Designing a nanobody against a Flavobacteriales Rieske domain

This site asks a binder to solve two chemical problems at once. Its strands present leucines, aromatic rings and backbone groups, while charged and polar side chains lie close by. A binder has to cover the greasy parts without stripping water from polar groups it cannot pair with.

The target is a Rieske domain-containing protein from Flavobacteriales, possibly just one domain of it: MLLLRISDTEIRAFSNVCPHAGANDQWSHSNSKFTCGNHNRSFNDDCSGSGLKLICYTTMIEGNTLTVNR

The starting nanobody is: QVQLQESGGGLVQAGGSLRLSCAASGGTLSDYNMAWFRQAPGKAREFAAGIFWDGTFTDYEDSVKGRFTISRDNAKNTMYLQMNSLKPEDTAVYYCAAVGKNGFVNVGPVGGYKYWGKGTQVTVSS

Folding the sequences together gives this model.
Amino acid sequence: MLLLRISDTEIRAFSNVCPHAGANDQWSHSNSKFTCGNHNRSFNDDCSGSGLKLICYTTMIEGNTLTVNR
Amino acid sequence: QVQLQESGGGLVQAGGSLRLSCAASGGTLSDYNMAWFRQAPGKAREFAAGIFWDGTFTDYEDSVKGRFTISRDNAKNTMYLQMNSLKPEDTAVYYCAAVGKNGFVNVGPVGGYKYWGKGTQVTVSS
Repeated sequence: MLLLRISDTEIRAFSNVCPHAGANDQWSHSNSKFTCGNHNRSFNDDCSGSGLKLICYTTMIEGNTLTVNR
Repeated sequence: QVQLQESGGGLVQAGGSLRLSCAASGGTLSDYNMAWFRQAPGKAREFAAGIFWDGTFTDYEDSVKGRFTISRDNAKNTMYLQMNSLKPEDTAVYYCAAVGKNGFVNVGPVGGYKYWGKGTQVTVSS
């Protein structure tokens, strides 16, 4: 599971399974995109876009607790 | 640039307990998401436990849930892994790992972490 902190009040959660070829361990992040190193495919970190996209999960931060709804 | 050093490994009988320590220098642990990984002989390095920089989120590999507890002590700049009810299958080199809180964390695979310790051996005899 990919977890990205956006701010003190926002964490985004994603499947770490690459939508293109299924790799889960070659991720990097820059310029508001996750890139899978297997074929250098990039995906938006905000669950937007057309075609292949990351699977996104809803999250909630309450006090010191993060909840991820898969 | 944080540097990590594990300690507390050793030889223990099955059913026993160990506490591993991961001391940080050159950085403050509260700036990092942290994890423990382990590597058994002839196997890939695999995730065991993870903790957010602020302790709000912890996660465990299924095989260690209920037996292992990850924690941190900000005053000592140290992360811990309490390992209870140890089994021979827990025999491995244990690594602490870190990534900056402004980055992302990949819970599970090795590729989510930038800084690594040198490892500490845990051997569980039957």

All structures and binding effects here are inferred by computation, not observed. Numbering is sequential along each chain rather than by an antibody scheme. Each variant is built on and compared with the parent sequence, meaning the best design so far.

The first mutation is F52D, in CDR2, where Phe52 rests against target Leu3, Ile11 and Leu66. The resulting complex is likely looser than with the parent sequence. No dependable pose emerges, but placing a carboxylate among these hydrocarbon side chains would plausibly cost both packing and hydration.

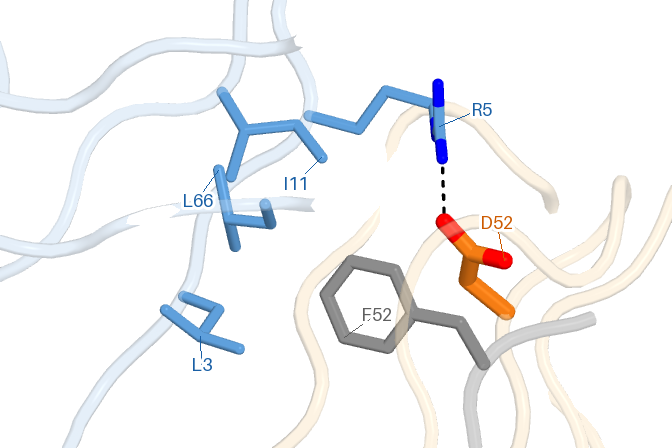
F52D beside target Leu3, Arg5, Ile11 and Leu66, with the old side chain gray, the new one orange and target residues blue. In every panel, a dashed line is a polar contact in that particular model; the discussion ignores those that don't recur across predictions.

Next come T56D, V105N and V107R together. Thr56 touches target Asn64, while in CDR3, Val105 and Val107 make backbone hydrogen bonds with target Leu3 and Met1, respectively. Val107 also packs against Leu3. This form of the binder is predicted to grip less tightly. Its pose is uncertain, and the loss cannot be assigned to any one mutation.

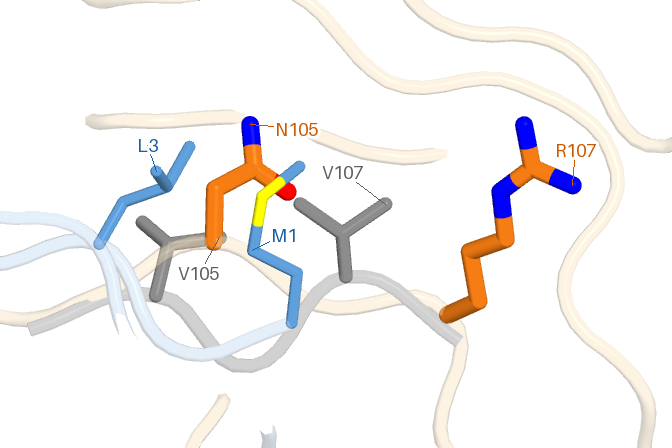
V107R and V105N near target Met1 and Leu3, overlaid on the parent's pose.

G111W adds an indole where CDR3's Gly111 only grazes target Asp25 and Trp27. It probably leaves the nanobody binding less tightly. The model cannot place the variant reliably; the ring may not fit, or the loop may need glycine's backbone freedom.

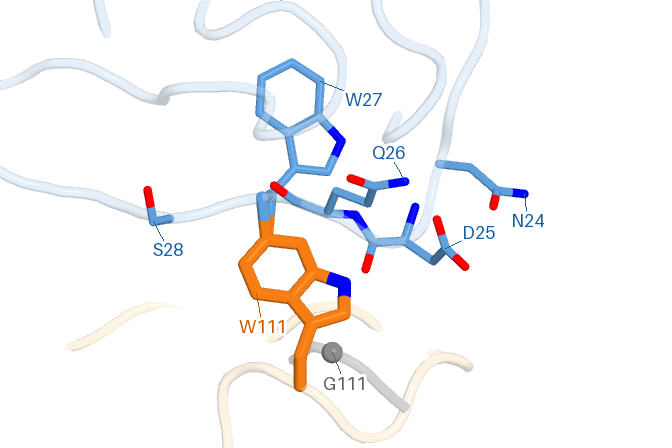
G111W with target Asn24, Asp25, Gln26, Trp27 and Ser28.

F104I changes a CDR3 residue nestled among target Leu2, Leu4, Trp27, Ser28, His29 and Phe34. The mutation is predicted to weaken binding, and no convincing pose results. Isoleucine is still hydrophobic, so the likely issue is shape: a short, branched chain cannot cover what a flat ring does.

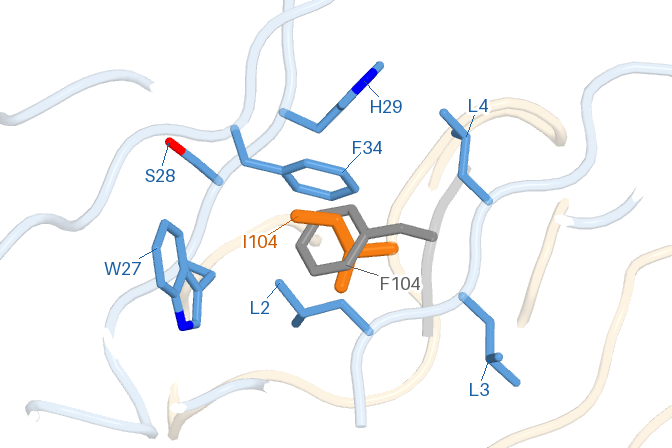
F104I among target Leu2, Leu3, Leu4, Trp27, Ser28, His29 and Phe34.

N106A removes an amide that hydrogen bonds to target Asn16 and the backbone of Asn24, from a residue that also touches Leu2. The complex is likely looser than the parent's. Its geometry is unresolved, but a methyl group cannot supply those side-chain hydrogen bonds.

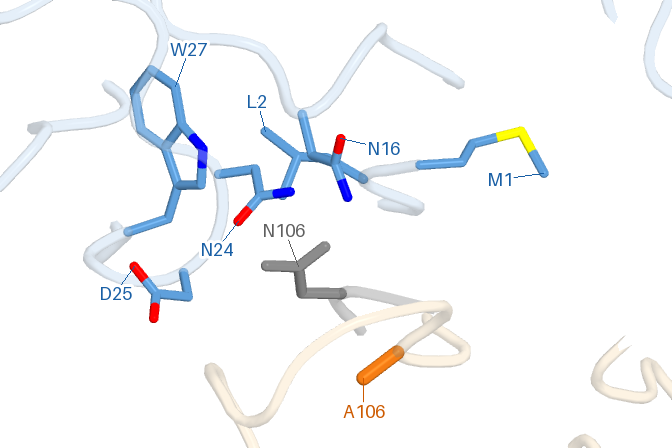
N106A near target Leu2, Asn16 and Asn24, overlaid on the parent's pose.

Another variant combines T56F, K101F and V105D. Thr56 sits against target Asn64, Lys101 brushes Arg5, and Val105 pairs with the backbone of Leu3. This form is expected to hold the target less tightly. With no trustworthy pose, the effects of the new rings and the new charge cannot be separated.

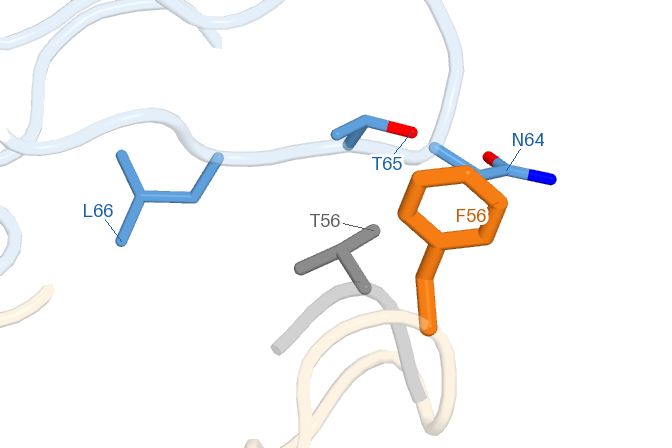
T56F beside target Asn64, Thr65 and Leu66, overlaid on the parent's pose.

F104P returns to the ring lying in the target pocket around Leu2, Trp27 and Phe34. It probably leaves binding weaker, and the pose is again doubtful. Like isoleucine, proline lacks the aromatic surface, and it also restricts the backbone.

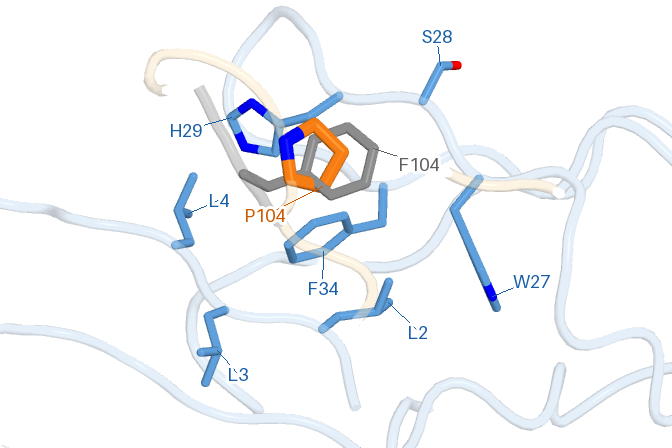
F104P in the target pocket around Leu2, Leu4, Trp27, His29 and Phe34.

N106P replaces the binder's link to target Asn16 and Asn24. In the prediction, it weakens binding and yields no clear docking arrangement. Proline shares alanine's inability to make side-chain hydrogen bonds, which suggests that the amide matters.

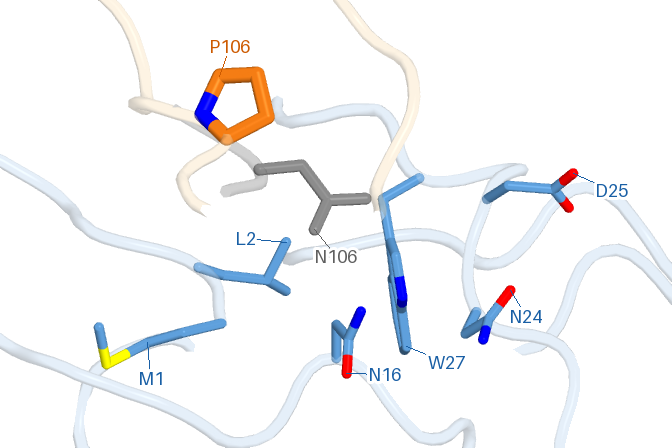
N106P near target Leu2, Asn16 and Asn24.

V105A trims a residue that meets target Leu3 through a backbone hydrogen bond. The complex is likely tighter than with the parent sequence. Ala105 keeps that bond, while elsewhere Thr56 gains packing with target Ile11, Phe57 with Val68, and Asn106 with Asn16. Phe52 loses target Leu66, and Pro109 loses Asp25. The binder may settle a little differently, though the local contact does not explain the gain. V105A is carried forward.

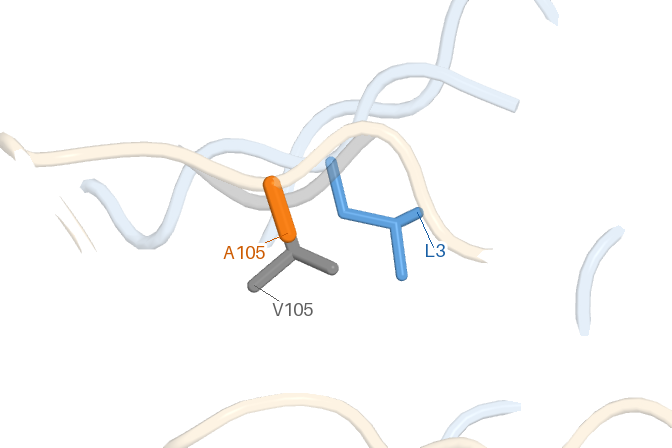
V105A beside target Leu3.

G103M adds a long side chain where Gly103 skims target Leu4 and Arg5. This form is predicted to grip far less tightly, with no reliable pose. The loop may run too close to the target strand for a methionine, or need a conformation that favors glycine.

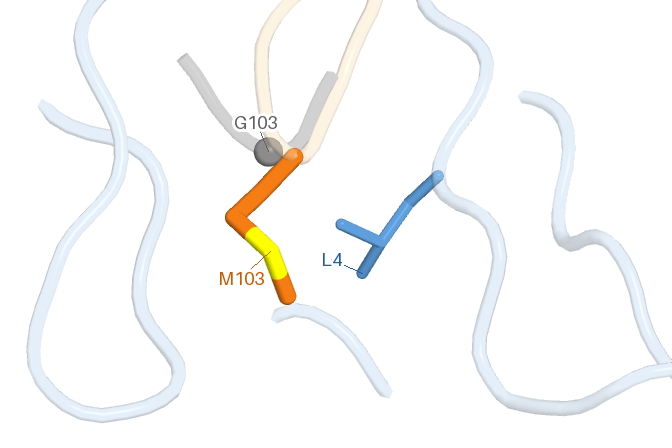
G103M beside target Leu4.

L29S, A105N and N106I are tried together. The binder's Leu29, in CDR1, has no steady target contact, and Ala105 pairs with target Leu3. Asn106 packs against target Leu2 and Asn16 and hydrogen bonds to Asn16 and the backbones of Met1 and Asn24. The combination probably leaves binding much weaker, and its pose is unsettled. Losing the amide fits the earlier results at 106, but the other mutations may contribute.

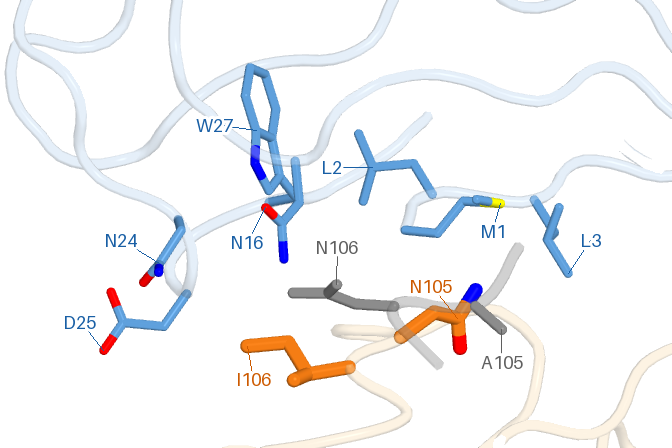
N106I and A105N near target Leu3, Asn16 and Asn24, overlaid on the parent's pose.

The next variant carries D54I, T56G and A105N. Asp54 forms a salt bridge with target Arg5, Thr56 touches Ile11 and Asn64 and pairs with the backbone of Leu66, and Ala105 pairs with Leu3. These mutations are predicted to weaken binding greatly. Ile54 reaches target Ile11, Gly56 only grazes Leu66, and Asn105 keeps its backbone bond. Gly55 and Gly103 gain backbone bonds to target Leu66 and Arg5, and Val107 gains packing with Leu3. Glycine at 56 might loosen CDR2, but these contacts do not account for so large a loss.

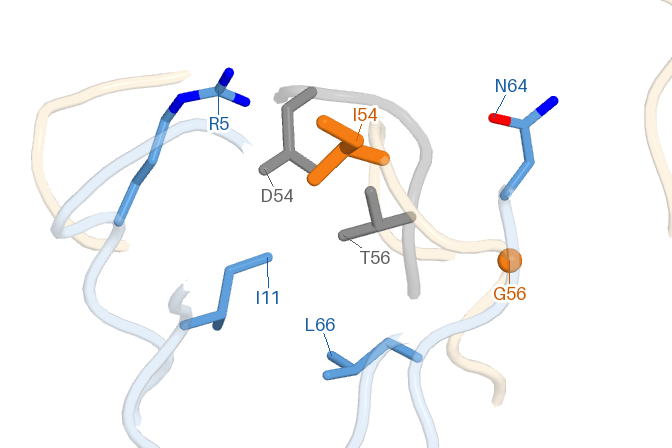
D54I and T56G with target Arg5, Ile11, Asn64 and Leu66.

F57Y, F104Y and V107K form another combination. Phe57 lies against target Met1, Leu3, Leu66 and Val68, Phe104 occupies its pocket, and Val107 pairs with the backbone of Met1. The complex is likely far looser than the parent's and cannot be modelled with confidence. Burying hydroxyls or a charge could be costly, though none is tested alone here.

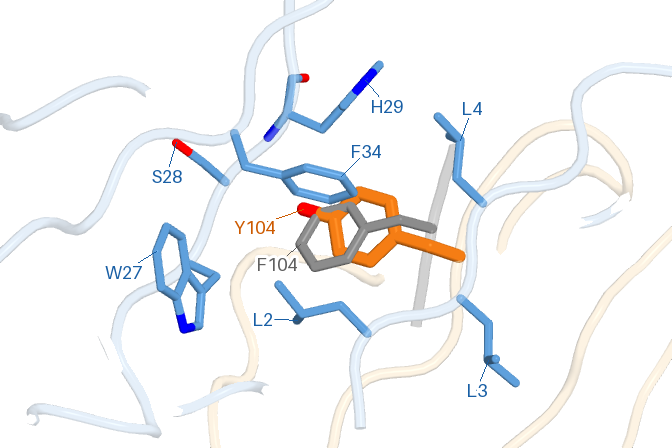
F104Y among target Leu2, Leu4, Trp27, His29 and Phe34.

D54F exchanges the aspartate that bridges to target Arg5 for an aromatic ring. This form is predicted to grip more tightly. Phe54 itself only brushes Arg5, but Trp53 gains packing with target Leu3 and Ile11, and Val107 with Leu3. Meanwhile Phe52 loses both those target residues, and Thr56 loses Ile11. The benefit may come from repacking CDR2, outweighing a salt bridge that must compete with water. D54F joins the parent sequence.

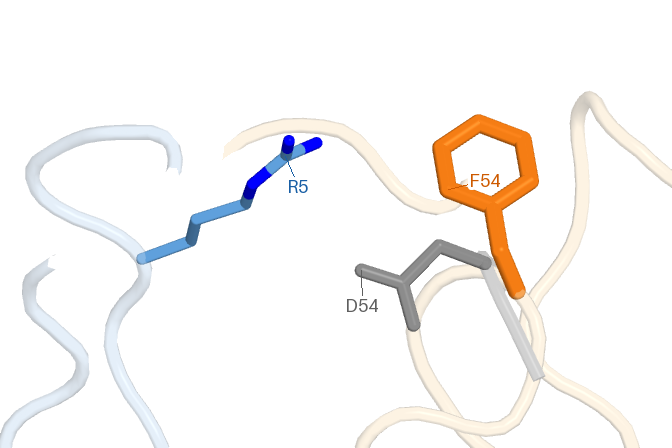
D54F beside target Arg5, with the old binder overlaid on the new pose.

V107R now appears alone, at a residue that pairs with the backbone of target Met1 and packs against Leu3. It probably leaves the nanobody binding far less tightly. No firm pose is available, but a long cationic chain seems a poor match for the leucine. The earlier combinations with arginine or lysine here are consistent with that.

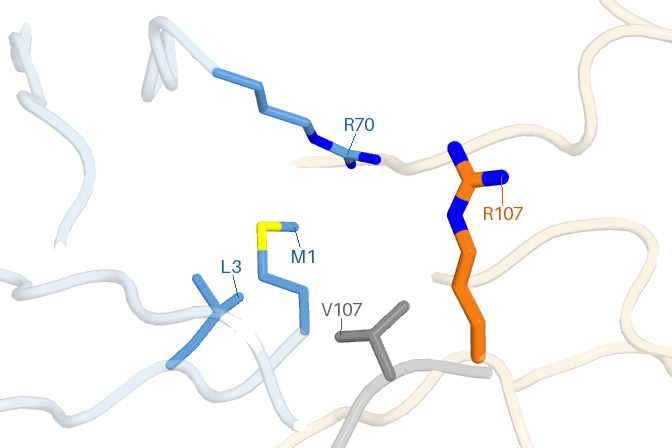
V107R near target Met1, Leu3 and Arg70, overlaid on the parent's pose.

P109L alters the CDR3 proline resting on target Asn24 and Asp25. It is expected to weaken binding. Leu109 keeps both contacts, and Asn106 gains packing with target Asn16, so contacts alone do not explain the loss. Proline may help by holding the loop in shape.

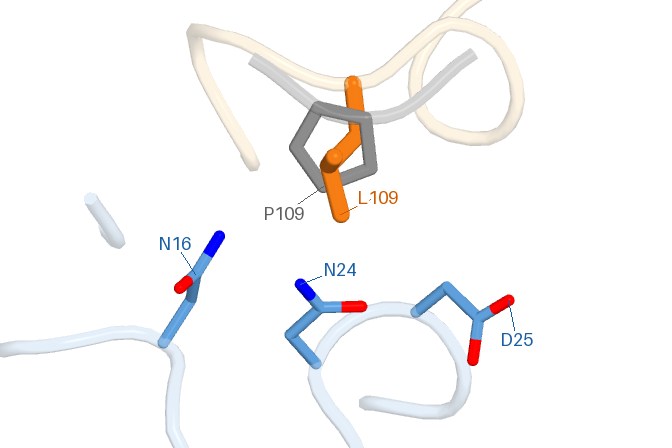
P109L with target Asn16, Asn24 and Asp25.

P109G removes the side chain from that same contact with target Asn24 and Asp25. The complex is likely looser than with the parent sequence. Gly109 makes only glancing contact with target Asn16 and Asn24. Both replacements give up proline's rigidity, which supports the idea that loop shape matters here.

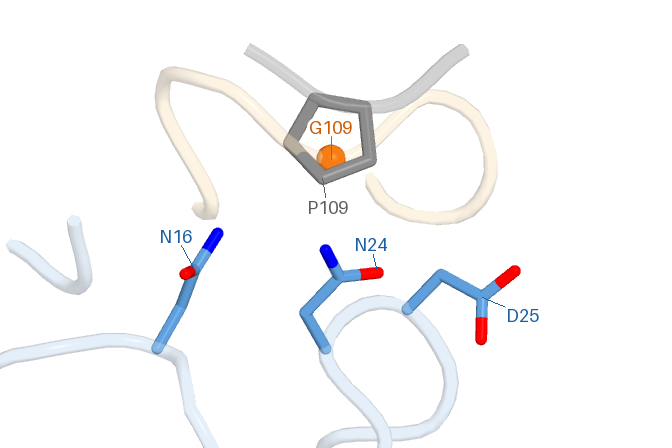
P109G with target Asn16, Asn24 and Asp25.

G55V adds a branched side chain where Gly55 hardly reaches target Asn64. This form is predicted to hold the target more tightly. Val55 packs against target Ile11, Ile61, Asn64 and Leu66, apparently filling a vacant, mostly hydrophobic space. Phe52 regains target Leu3 and Phe54 packs against Arg5 and Asp8, although Phe57 loses Leu3. G55V is kept.

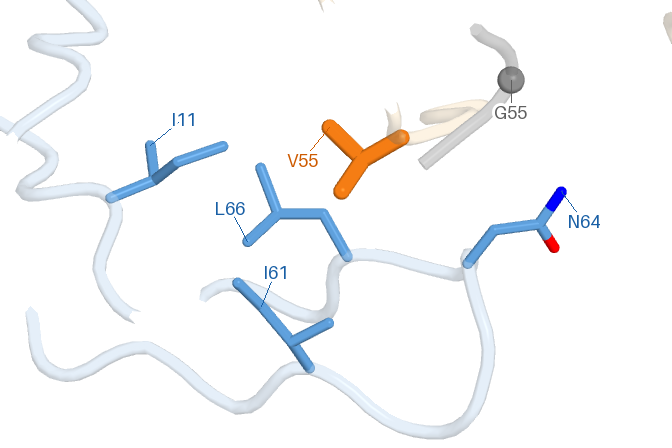
G55V among target Ile11, Ile61, Asn64 and Leu66.

T56I, A105V and V107T arrive together. All three positions make backbone hydrogen bonds: Thr56 with target Asn64 and Leu66, Ala105 with Leu3, and Val107 with Met1, while also touching Leu3. The combination probably leaves the binder binding more tightly. Those contacts survive, Ile56 adds packing with target Thr65, Val105 packs against Leu3, and Thr107 adds a hydrogen bond to the Met1 backbone. Phe54 loses its packing with target Arg5. Beta-branched residues generally suit strand pairing, but no single mutation can take the credit, especially since alanine was favored at 105 earlier. All three are kept.

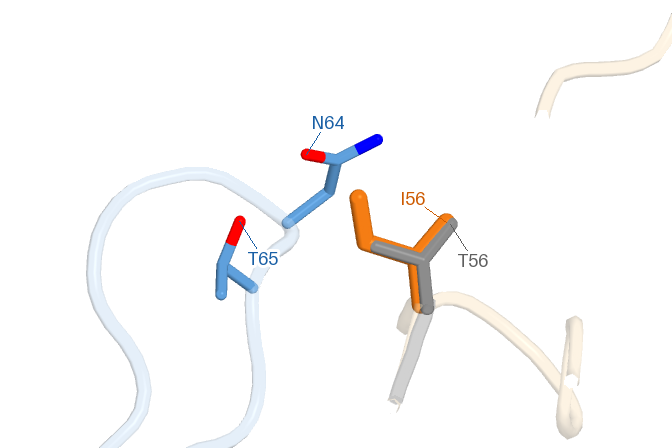
T56I beside target Asn64 and Thr65.

That variant is the best design overall, with a confidently modelled interface and far better predicted binding than the start. It carries D54F, G55V, T56I and V107T, with position 105 back to valine: QVQLQESGGGLVQAGGSLRLSCAASGGTLSDYNMAWFRQAPGKAREFAAGIFWFVIFTDYEDSVKGRFTISRDNAKNTMYLQMNSLKPEDTAVYYCAAVGKNGFVNTGPVGGYKYWGKGTQVTVSS

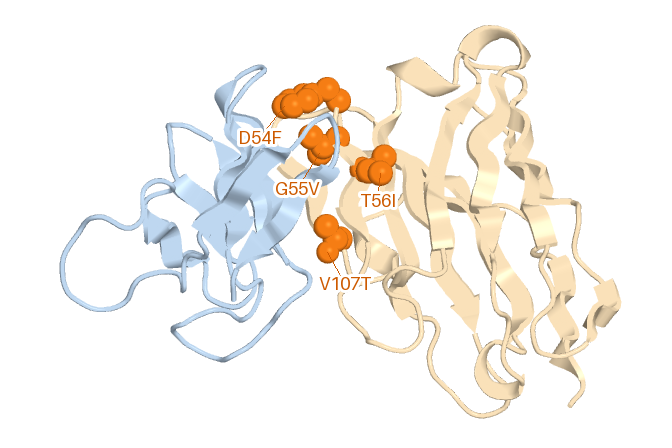
The final complex, with the target pale blue, the binder pale orange and side chains that differ from the start as orange spheres.

The predictions favor a binder that pairs with the target's backbone in two places and packs hydrophobic side chains around them. In CDR3, Gly103, Val105 and Thr107 hydrogen bond to target Arg5, Leu3 and Met1. This stretch appears to want glycine at 103, phenylalanine in the pocket at 104, alanine or valine at 105, and the asparagine amide at 106. A compact valine or threonine suits 107, and proline suits 109.

In CDR2, Ile56 pairs with target Asn64 and Leu66. The favored arrangement has aromatic residues at 52, 53, 54 and 57 and valine at 55, together covering target Leu3, Ile11, Ile61, Leu66 and Val68. Framework Tyr60 extends the contact to target Thr67 and Val68, and the salt bridge to Arg5 appears dispensable.

The predictions argue against aspartate at 52, arginine at 107 and bulky replacements for Gly103 or Gly111. They also disfavor giving up the ring at 104, the amide at 106 or the proline at 109.